A leucine on a loop near the end of the target, a multi-ubiquitin domain-containing protein from Natronococcus, is the most distinctive residue of this site: CDR1, CDR2 and the framework of the starting nanobody all gather around it.

Target sequence: MPQSVIVNGEEILVGENTTITVLRKAAGISDETIAFYQTDNDVVRLLQDDDVITEQVPEGATIEFHPGQIGLRSEDHSNDTRR

Starting nanobody: EVQLQASGGGLVQAGGSLRLSCAASGRTSGIAAVAWFRQAPGKEREFVTAILLLINSISYTDSVKGRFTISRDNAKNTVYLEMNSLKPEDTAVYYCATQEKSRTISLSSQEFYDYWGQGTQVTVSS

Folding the sequences together gives this model.
């Protein structure tokens, strides 16, 4: 049962069991972006990579991908030394 | 556990300007959205504006559009409300509030906000 979603202004049909990960690969979208859709200007639903689109996203919704912003975060030192 | 400190209120003449600050401390890495609400005497608390930090999405209530601007300073864990062209109708106690990260974020619904600062009084005289 294909479902229509909009990505980057284009309508895309997605089948059952299509995840956000699969959509990213099909559309060439970085896995470092935040996936979400909005139902109104007022409500935002965040999507995880393993979310199945036909289960989590309304028909015809626009799925957006945003590079993610560091906001009011308290980050630890991330010297990321792998040691 | 987020602590919020709202400040910057005061008495100002109609047409004047004020800048409110909302400084966040504690476990701030979990904050998804910051909002300002206000409550005038004898009225219910109402939404003014909010910012969804992750994607910089901003919403304003209609009566303040073009006069109020929400902004943030990432380095200081602080959100600001710049209020210009103030009217007597803007007189209220202003509250900042934060919403934790969740799969669903509602910018304008006060029941979605987990932590609330103390109010700061804004009084606009004619």
């Amino acid at each position: 049962m294909p479902q229509s979603v909009i990505v980057n202004g284009e309508e895309i049909l997605v089948g059952e069991n299509t995840t956000i990960t699969v959509l990213r690969k099909a559309a060439g979208i970085s896995d470092e972006t935040i996936a979400f859709y909005q139902t109104d200007n007022d409500v935002v639903r965040l999507l995880q990579d393993d979310d199945v689109i036909t289960e989590q996203v309304p028909e015809g919704a626009t799925i957006e991908f945003h590079p993610g912003q560091i906001g009011l975060r308290s980050e630890d030192h991330s010297n990321d030394t792998r040691r | 556990e987020v602590q919020l400190q709202a400040s910057g209120g005061g008495l100002v003449q109609a047409g004047g300007s004020l800048r409110l600050s909302c400084a966040a401390s504690g476990r701030t890495s979990g904050i998804a959205a910051v909002a300002w609400f206000r409550q005038a005497p004898g009225k219910e608390r109402e939404f003014v504006t909010a910012i969804l930090l992750l994607i910089n999405s901003i919403s304003y209530t209609d009566s303040v559009k073009g006069r109020f601007t929400i902004s943030r300073d990432n380095a200081k864990n602080t959100v600001y409300l710049e209020m210009n062209s103030l009217k007597p109708e803007d007189t209220a106690v202003y509250y900042c509030a934060t919403q934790e990260k969740s799969r669903t974020i509602s910018l304008s619904s006060q029941e979605f906000y987990d932590y609330w600062g103390q109010g700061t009084q804004v009084t606009v005289s004619s």

Numbering is sequential along each chain and follows no antibody scheme. All structures and binding outcomes here are computational predictions, and none has been measured.

The leucine is target Leu72. Nearby, CDR2 covers the target's Ile34, Phe36, Val44 and His66, while CDR3 runs along the target strand from Asp42 to Leu46, pairing backbone to backbone. Mutated residues always belong to the binder. Each variant is built on the current lead, initially the starting nanobody, and compared with it.

The first variant has isoleucine in place of Gly26, a CDR1 residue that grazes target Ser74. It scores level with the lead and is not kept. The isoleucine finds no stable partner, suggesting that a greasy side chain has little to bury here. The pose shifts, with binder Thr104 meeting target Arg45 and binder Ile55 losing its backbone hydrogen bond to target His66.

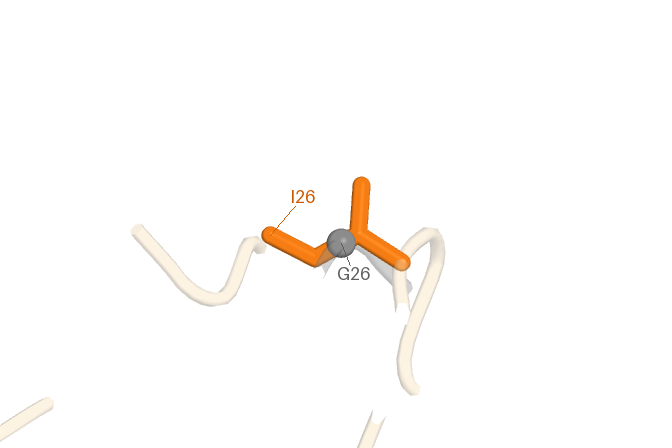
Isoleucine in place of Gly26, with the old binder laid onto the new pose and no target residue near enough to draw; close-ups show old side chains gray, new ones orange and target residues blue. These views use one predicted model apiece and draw its polar contacts as dashes; the discussion ignores those that don't recur across predictions.

Next come tryptophan in place of Leu53, which rests on target Leu72 from CDR2, and tyrosine in place of Ser108, which hydrogen-bonds to target Asp42 from CDR3. The variant scores far below the lead. No reliable pose emerges, so there are no new contacts to read. Either ring may be too bulky for its position.

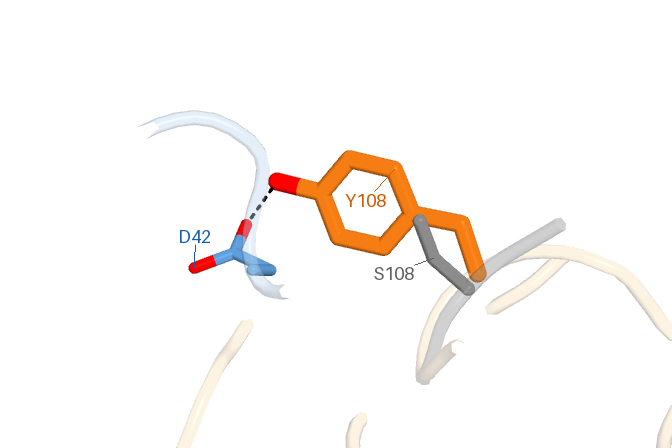
Tyrosine in place of Ser108, shown with target Asp42.

Tyrosine in place of Leu54 is paired with valine in place of Ile105. Leu54 lies against target Ile34 and shares a backbone hydrogen bond with target Gln69; Ile105 pairs with the backbone of target Val44 and touches target Leu46. This combination scores below the lead. The tyrosine reaches target Ile34 and Ile70 but lacks the Gln69 bond, and the shorter valine keeps its backbone pairing while leaving Leu46. Binder Ser108 also loses its bond to target Asp42. These losses may outweigh the contacts that binder Thr104 gains with target Arg45.

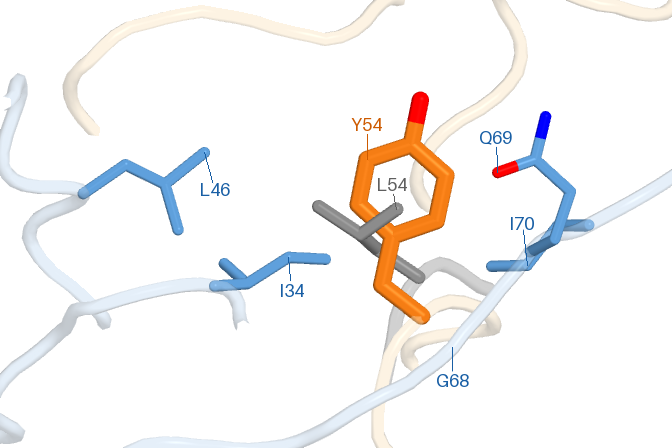
Tyrosine in place of Leu54, shown with target Ile34, Leu46, Gln69 and Ile70.

Another variant has phenylalanine in place of Leu52, which sits on target Val44, and glycine in place of Arg103. This CDR3 arginine pairs with the target's Leu46 backbone, leans on its Gln48 and forms a salt bridge with its Asp51, though close to the like charge of its Arg45. The result scores below the lead. Phenylalanine stays on Val44, but neighboring binder residues lose their backbone bonds to target Gln69 and His66. Glycine retains only the backbone pairing. Either a disturbed CDR2 or a more flexible CDR3 could be responsible.

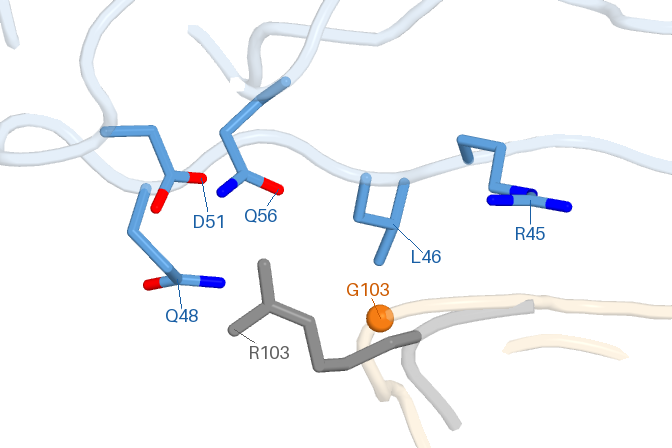
Glycine in place of Arg103, shown with target Arg45, Leu46, Gln48 and Asp51.

Valine in place of Leu53, the contact with target Leu72, is then combined with valine in place of Ile105, the contact with target Val44 and Leu46. The pair scores below the lead. Val53 only brushes the target loop, Val105 again falls short of Leu46, and binder Ser108 again loses its bond to target Asp42. Shortening both side chains probably leaves less hydrophobic surface buried.

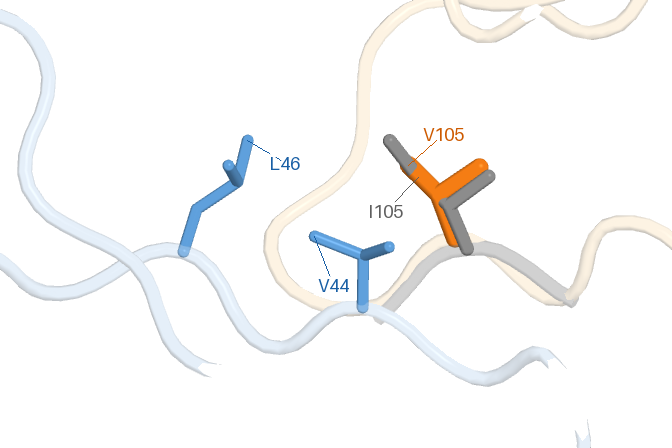
Valine in place of Ile105, shown with target Val44 and Leu46.

Aspartate in place of Ser106 alters a CDR3 residue in only faint contact with target Asp42 and Val43. This single mutation scores above the lead and is carried forward. The aspartate settles against Val43, and binder Thr104 gains a hydrogen bond to target Arg45. No salt bridge appears, so the benefit may come from a closer fit along the strand.

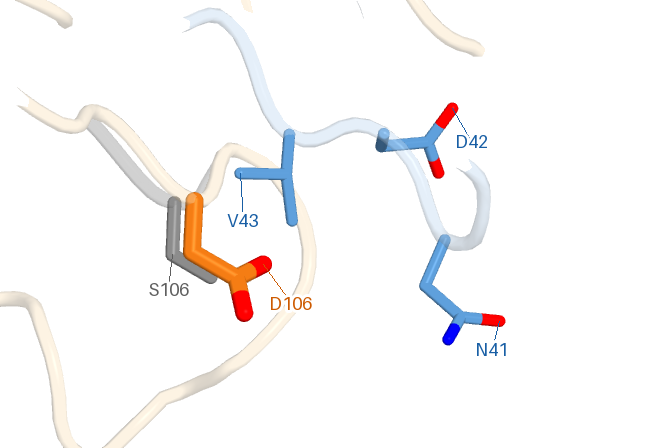
Aspartate in place of Ser106, shown with target Asn41, Asp42 and Val43.

The following variant carries glycine in place of Ile55 and arginine in place of Ser108. Ile55 covers target Phe36 and His66 and bonds to His66 through its backbone; Ser108 hydrogen-bonds to target Asp42. The variant scores above the lead and replaces it. Arg108 forms a salt bridge with Asp42, while Gly55 hardly reaches His66. The pose shifts: binder Leu54 moves onto target Phe36, and binder Ile31 and Leu53 engage target Gly71, although backbone bonds to target Gln69 and Ile70 are lost. Charge pairing and extra room for CDR2 are both plausible causes, and neither is tested alone.

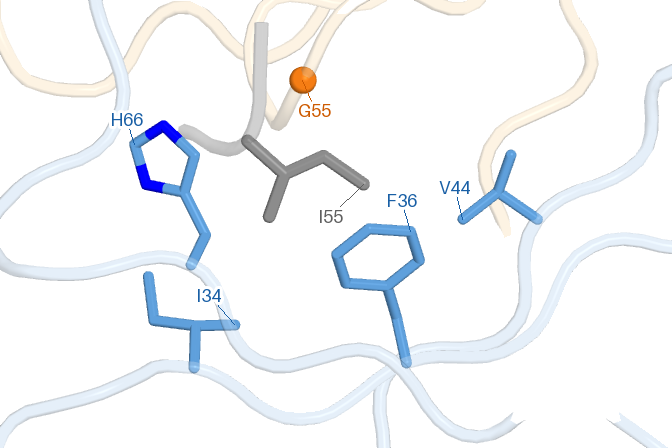
Glycine in place of Ile55, shown with target Ile34, Phe36, Val44 and His66.

Leucine in place of Ala32, a CDR1 residue that skims target Ile70, accompanies glycine in place of Arg103, the partner of target Leu46, Gln48 and Asp51. Together they score far below the lead. Leu32 scarcely meets target Leu46, Gly103 keeps just its backbone pairing, and binder Lys101 loses its hold on target Leu46 and Ile70. The added bulk may displace Lys101, and the glycine may loosen the same stretch of CDR3.

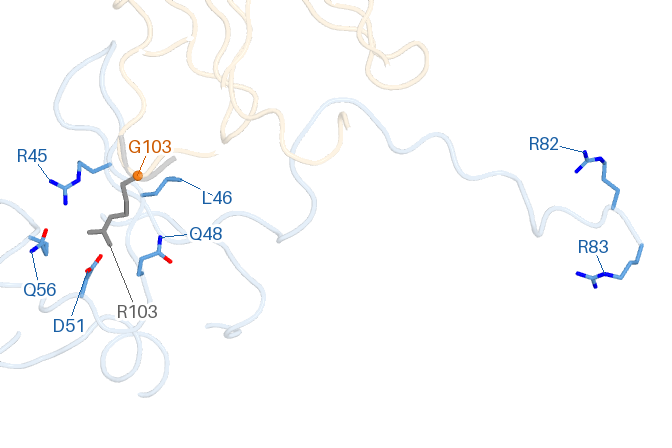
Glycine in place of Arg103, shown with target Arg45, Leu46, Gln48, Asp51 and Gln56.

Leucine in place of Arg103, on its own, changes that same partner of target Leu46, Gln48 and Asp51. It scores about even with the lead, which stands. The backbone pairing survives and the side-chain contacts go. The Asp51 salt bridge therefore seems dispensable, perhaps because repulsion from target Arg45 offsets it.

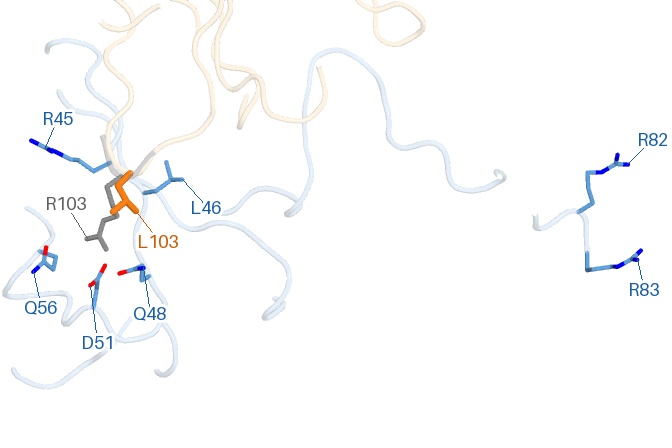
Leucine in place of Arg103, shown with target Arg45, Leu46, Gln48 and Asp51.

In CDR2, threonine in place of Ser59 modifies a hydrogen-bond partner of target Asp42. The variant ties with the lead and is set aside. Threonine preserves the bond and adds some packing against Asp42, apparently too little to matter.

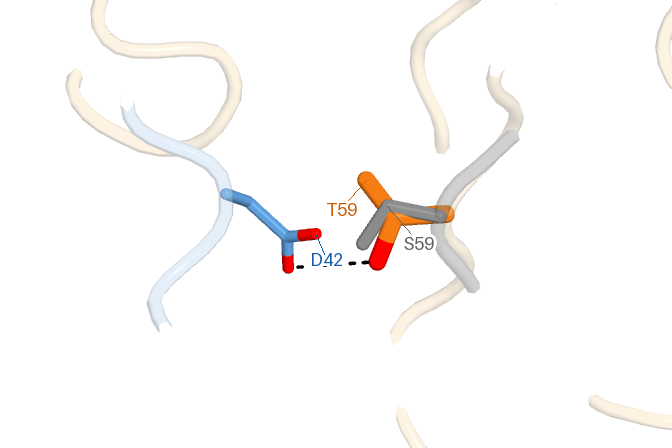
Threonine in place of Ser59, shown with target Asp42.

Tyrosine in place of Ser29, which lightly touches target Ile70 and Gly71 from CDR1, comes with valine in place of Leu52, on target Val44. This variant scores below the lead. The tyrosine lies against target Asp76, and the valine still meets Val44. The contacts offer no clear explanation.

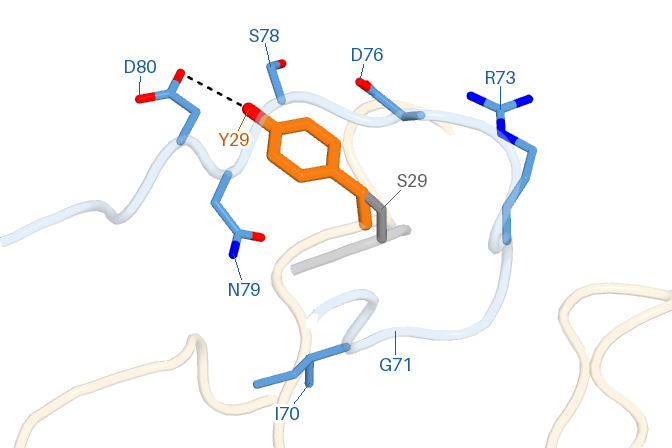
Tyrosine in place of Ser29, shown with target Ile70, Gly71, Arg73 and Asp76.

Within CDR3, leucine in place of Lys101 joins leucine in place of Arg103. Lys101 lies across target Leu46 and Ile70, and Arg103 contacts target Leu46, Gln48 and Asp51. The double mutant scores above the lead and becomes the current lead. Leu101 covers the same hydrophobic pair, and Leu103 keeps the backbone pairing and rests on Gln48. Binder Gly30 and framework Arg72 gain hydrogen bonds to the backbone of target Ile70 and Gly71, respectively, while binder Leu54 leaves Ile70. Since Leu103 alone is neutral, the gain probably comes from Leu101 or from the combination. Leucine can cover this patch without bringing a charge to it.

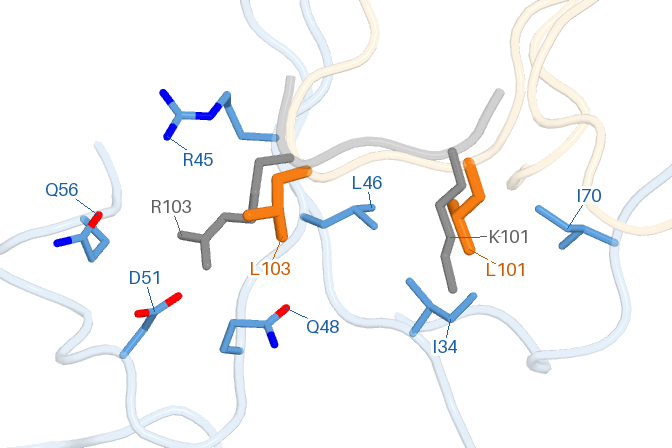
Leucine in place of both Lys101 and Arg103, shown with target Arg45, Leu46, Gln48, Asp51 and Ile70.

Tryptophan in place of Ile31 is tried with leucine in place of Ser57. Ile31 pairs with the backbone of target Gly71, and Ser57, in CDR2, hydrogen-bonds to target Gln38. The variant scores below the lead. Tryptophan lies on target Leu72 and leucine on Gln38, but both hydrogen bonds disappear. The added packing, here and elsewhere, seems not to compensate.

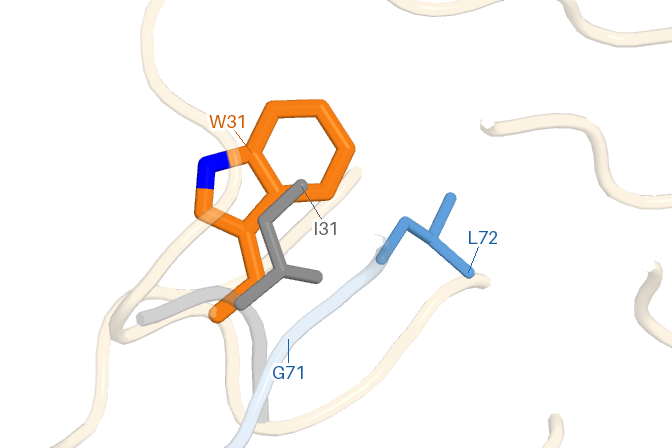
Tryptophan in place of Ile31, shown with target Gly71 and Leu72.

Glycine in place of Ser57, the partner of target Gln38, is combined with histidine in place of Leu103, which contacts target Leu46 and Gln48. The outcome is a score below the lead. Glycine makes no lasting contact, and histidine keeps the backbone pairing but leaves Gln48. Both variants at position 57 lose the Gln38 bond, which hints at its value, though each carries another mutation.

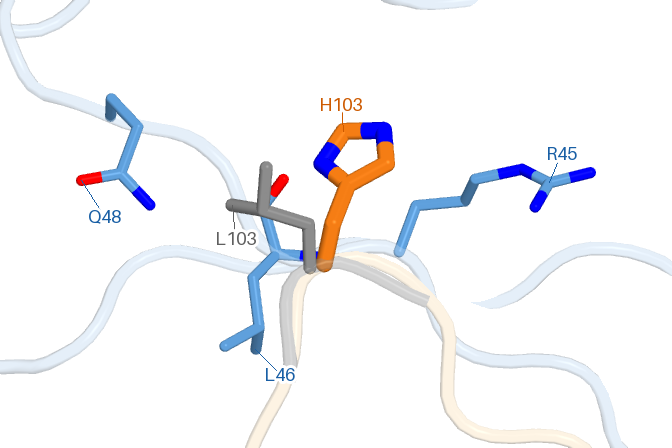
Histidine in place of Leu103, shown with target Arg45, Leu46 and Gln48.

Phenylalanine in place of Leu52, on target Val44, returns alongside proline in place of Leu103, on target Leu46 and Gln48. The pair scores below the lead. The phenylalanine now reaches target Phe36 as well, and the proline retains a backbone bond to Leu46 but loses Gln48. Binder Thr28 also gives up its packing and hydrogen bonds with target Leu72, which suggests that a local gain comes at a cost across the interface.

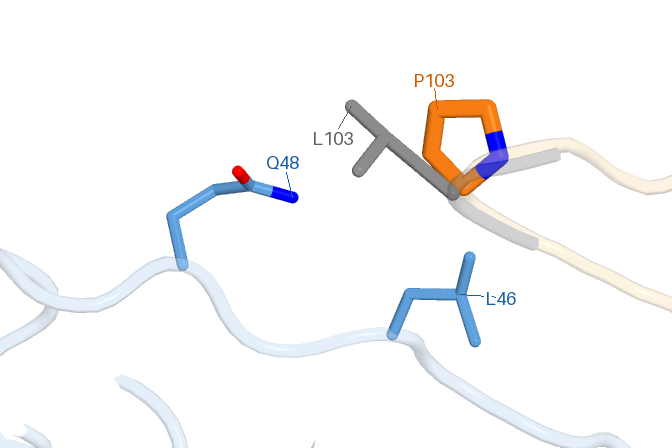
Proline in place of Leu103, shown with target Leu46 and Gln48.

Alanine in place of Ser59 removes the hydroxyl that bonds to target Asp42. It scores on a par with the lead and is not adopted. Alanine still touches Asp42, and binder Leu54 gains a backbone bond to target His66. The hydroxyl appears optional, possibly because binder Arg108 already engages the aspartate.

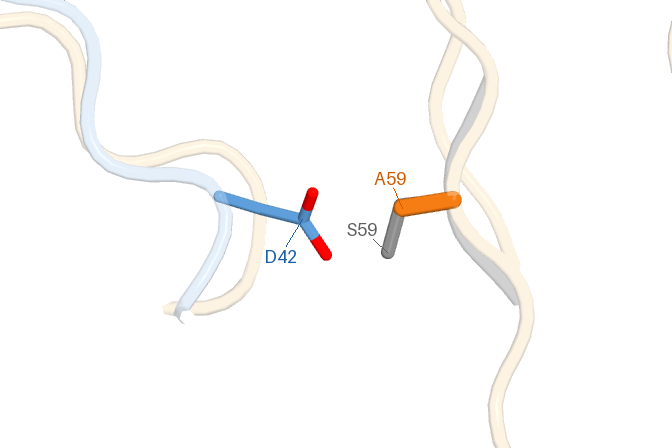
Alanine in place of Ser59, shown with target Asp42.

Arginine in place of Leu53, which lies on target Gly71 and Leu72, is paired with tyrosine in place of Gly55, which just reaches target His66. This variant scores far below the lead. The tyrosine spreads over target Phe36, Glu64 and His66, but the arginine finds no steady partner, the pose shifts, and binder Thr28 lets go of Leu72. A charge probably suits the nonpolar contact at position 53 poorly, and the ring may push CDR2 out of position.

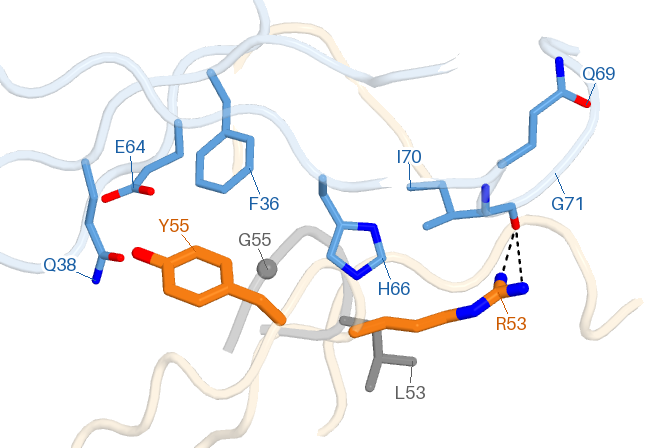
Arginine in place of Leu53 and tyrosine in place of Gly55, with the old binder laid onto the new pose, shown with target Phe36, Glu64, His66 and Gly71.

Phenylalanine in place of Gly30, which pairs with the backbone of target Ile70, comes with glycine in place of Ser102, a marginal contact of target Leu46. The variant scores below the lead. Phe30 has no stable contact, Gly102 remains marginal, and binder Arg72 loses its bond to target Gly71. Glycine at position 30 may allow a close backbone approach that a ring prevents.

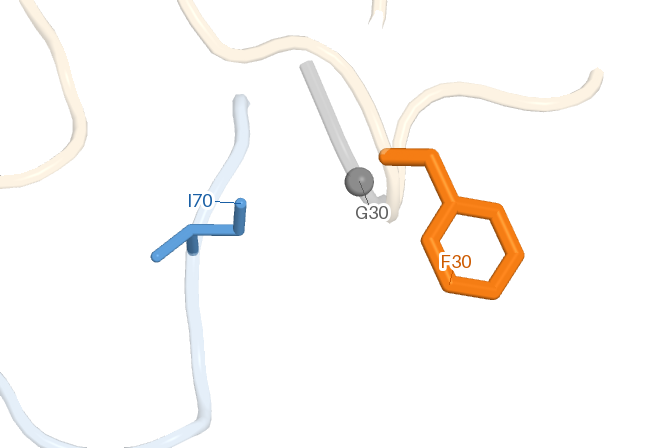
Phenylalanine in place of Gly30, shown with target Ile70.

The best design overall carries Gly55, Leu101, Leu103, Asp106 and Arg108. It scores far above the starting nanobody, and its interface is predicted with confidence.

Final nanobody: EVQLQASGGGLVQAGGSLRLSCAASGRTSGIAAVAWFRQAPGKEREFVTAILLLGNSISYTDSVKGRFTISRDNAKNTVYLEMNSLKPEDTAVYYCATQELSLTIDLRSQEFYDYWGQGTQVTVSS

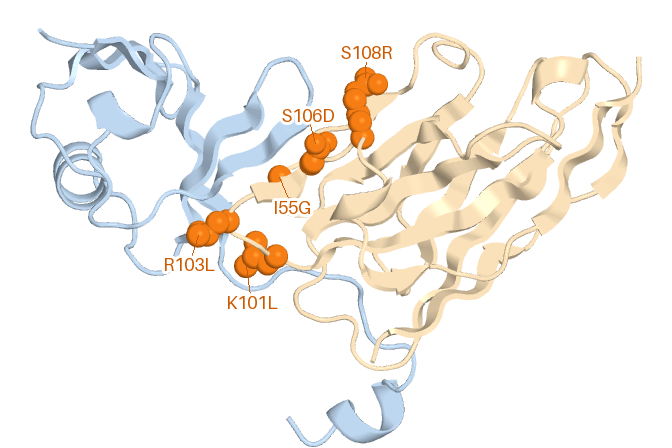
The whole final complex, with the target pale blue, the binder pale orange and side chains that differ from the start as orange spheres.

For this target, the predictions favor a binder that matches two stretches of backbone and covers the hydrophobic surface between them. Along the strand, binder positions 103, 105 and 107 pair with the target's Leu46, Val44 and Asp42. The preferred side chains are leucine at 103, isoleucine at 105, aspartate at 106 against target Val43, and arginine at 108 opposite target Asp42, with Thr104 bonding to target Arg45. Along the loop, binder Thr28, Gly30 and Ile31 pair with the target's Leu72, Ile70 and Gly71, supported by the framework.

Between these stretches, the predictions favor leucines: binder 52 on target Val44, 53 on target Leu72, 54 on target Ile34, Phe36 and His66, and 101 on target Leu46 and Ile70. Glycine suits position 55 and serine position 57, facing target Gln38, while position 59 accepts serine, threonine or alanine. The changes to avoid are added bulk at 29 to 32, aromatic rings at 52 to 55 or 108, valine at 52, 53 or 105, arginine at 53, and glycine, histidine or proline at 103. These cautions all come from paired mutations, so the share of each is uncertain, but extra contacts repeatedly fail to improve predicted binding when existing backbone bonds are lost and the new residue is bulky.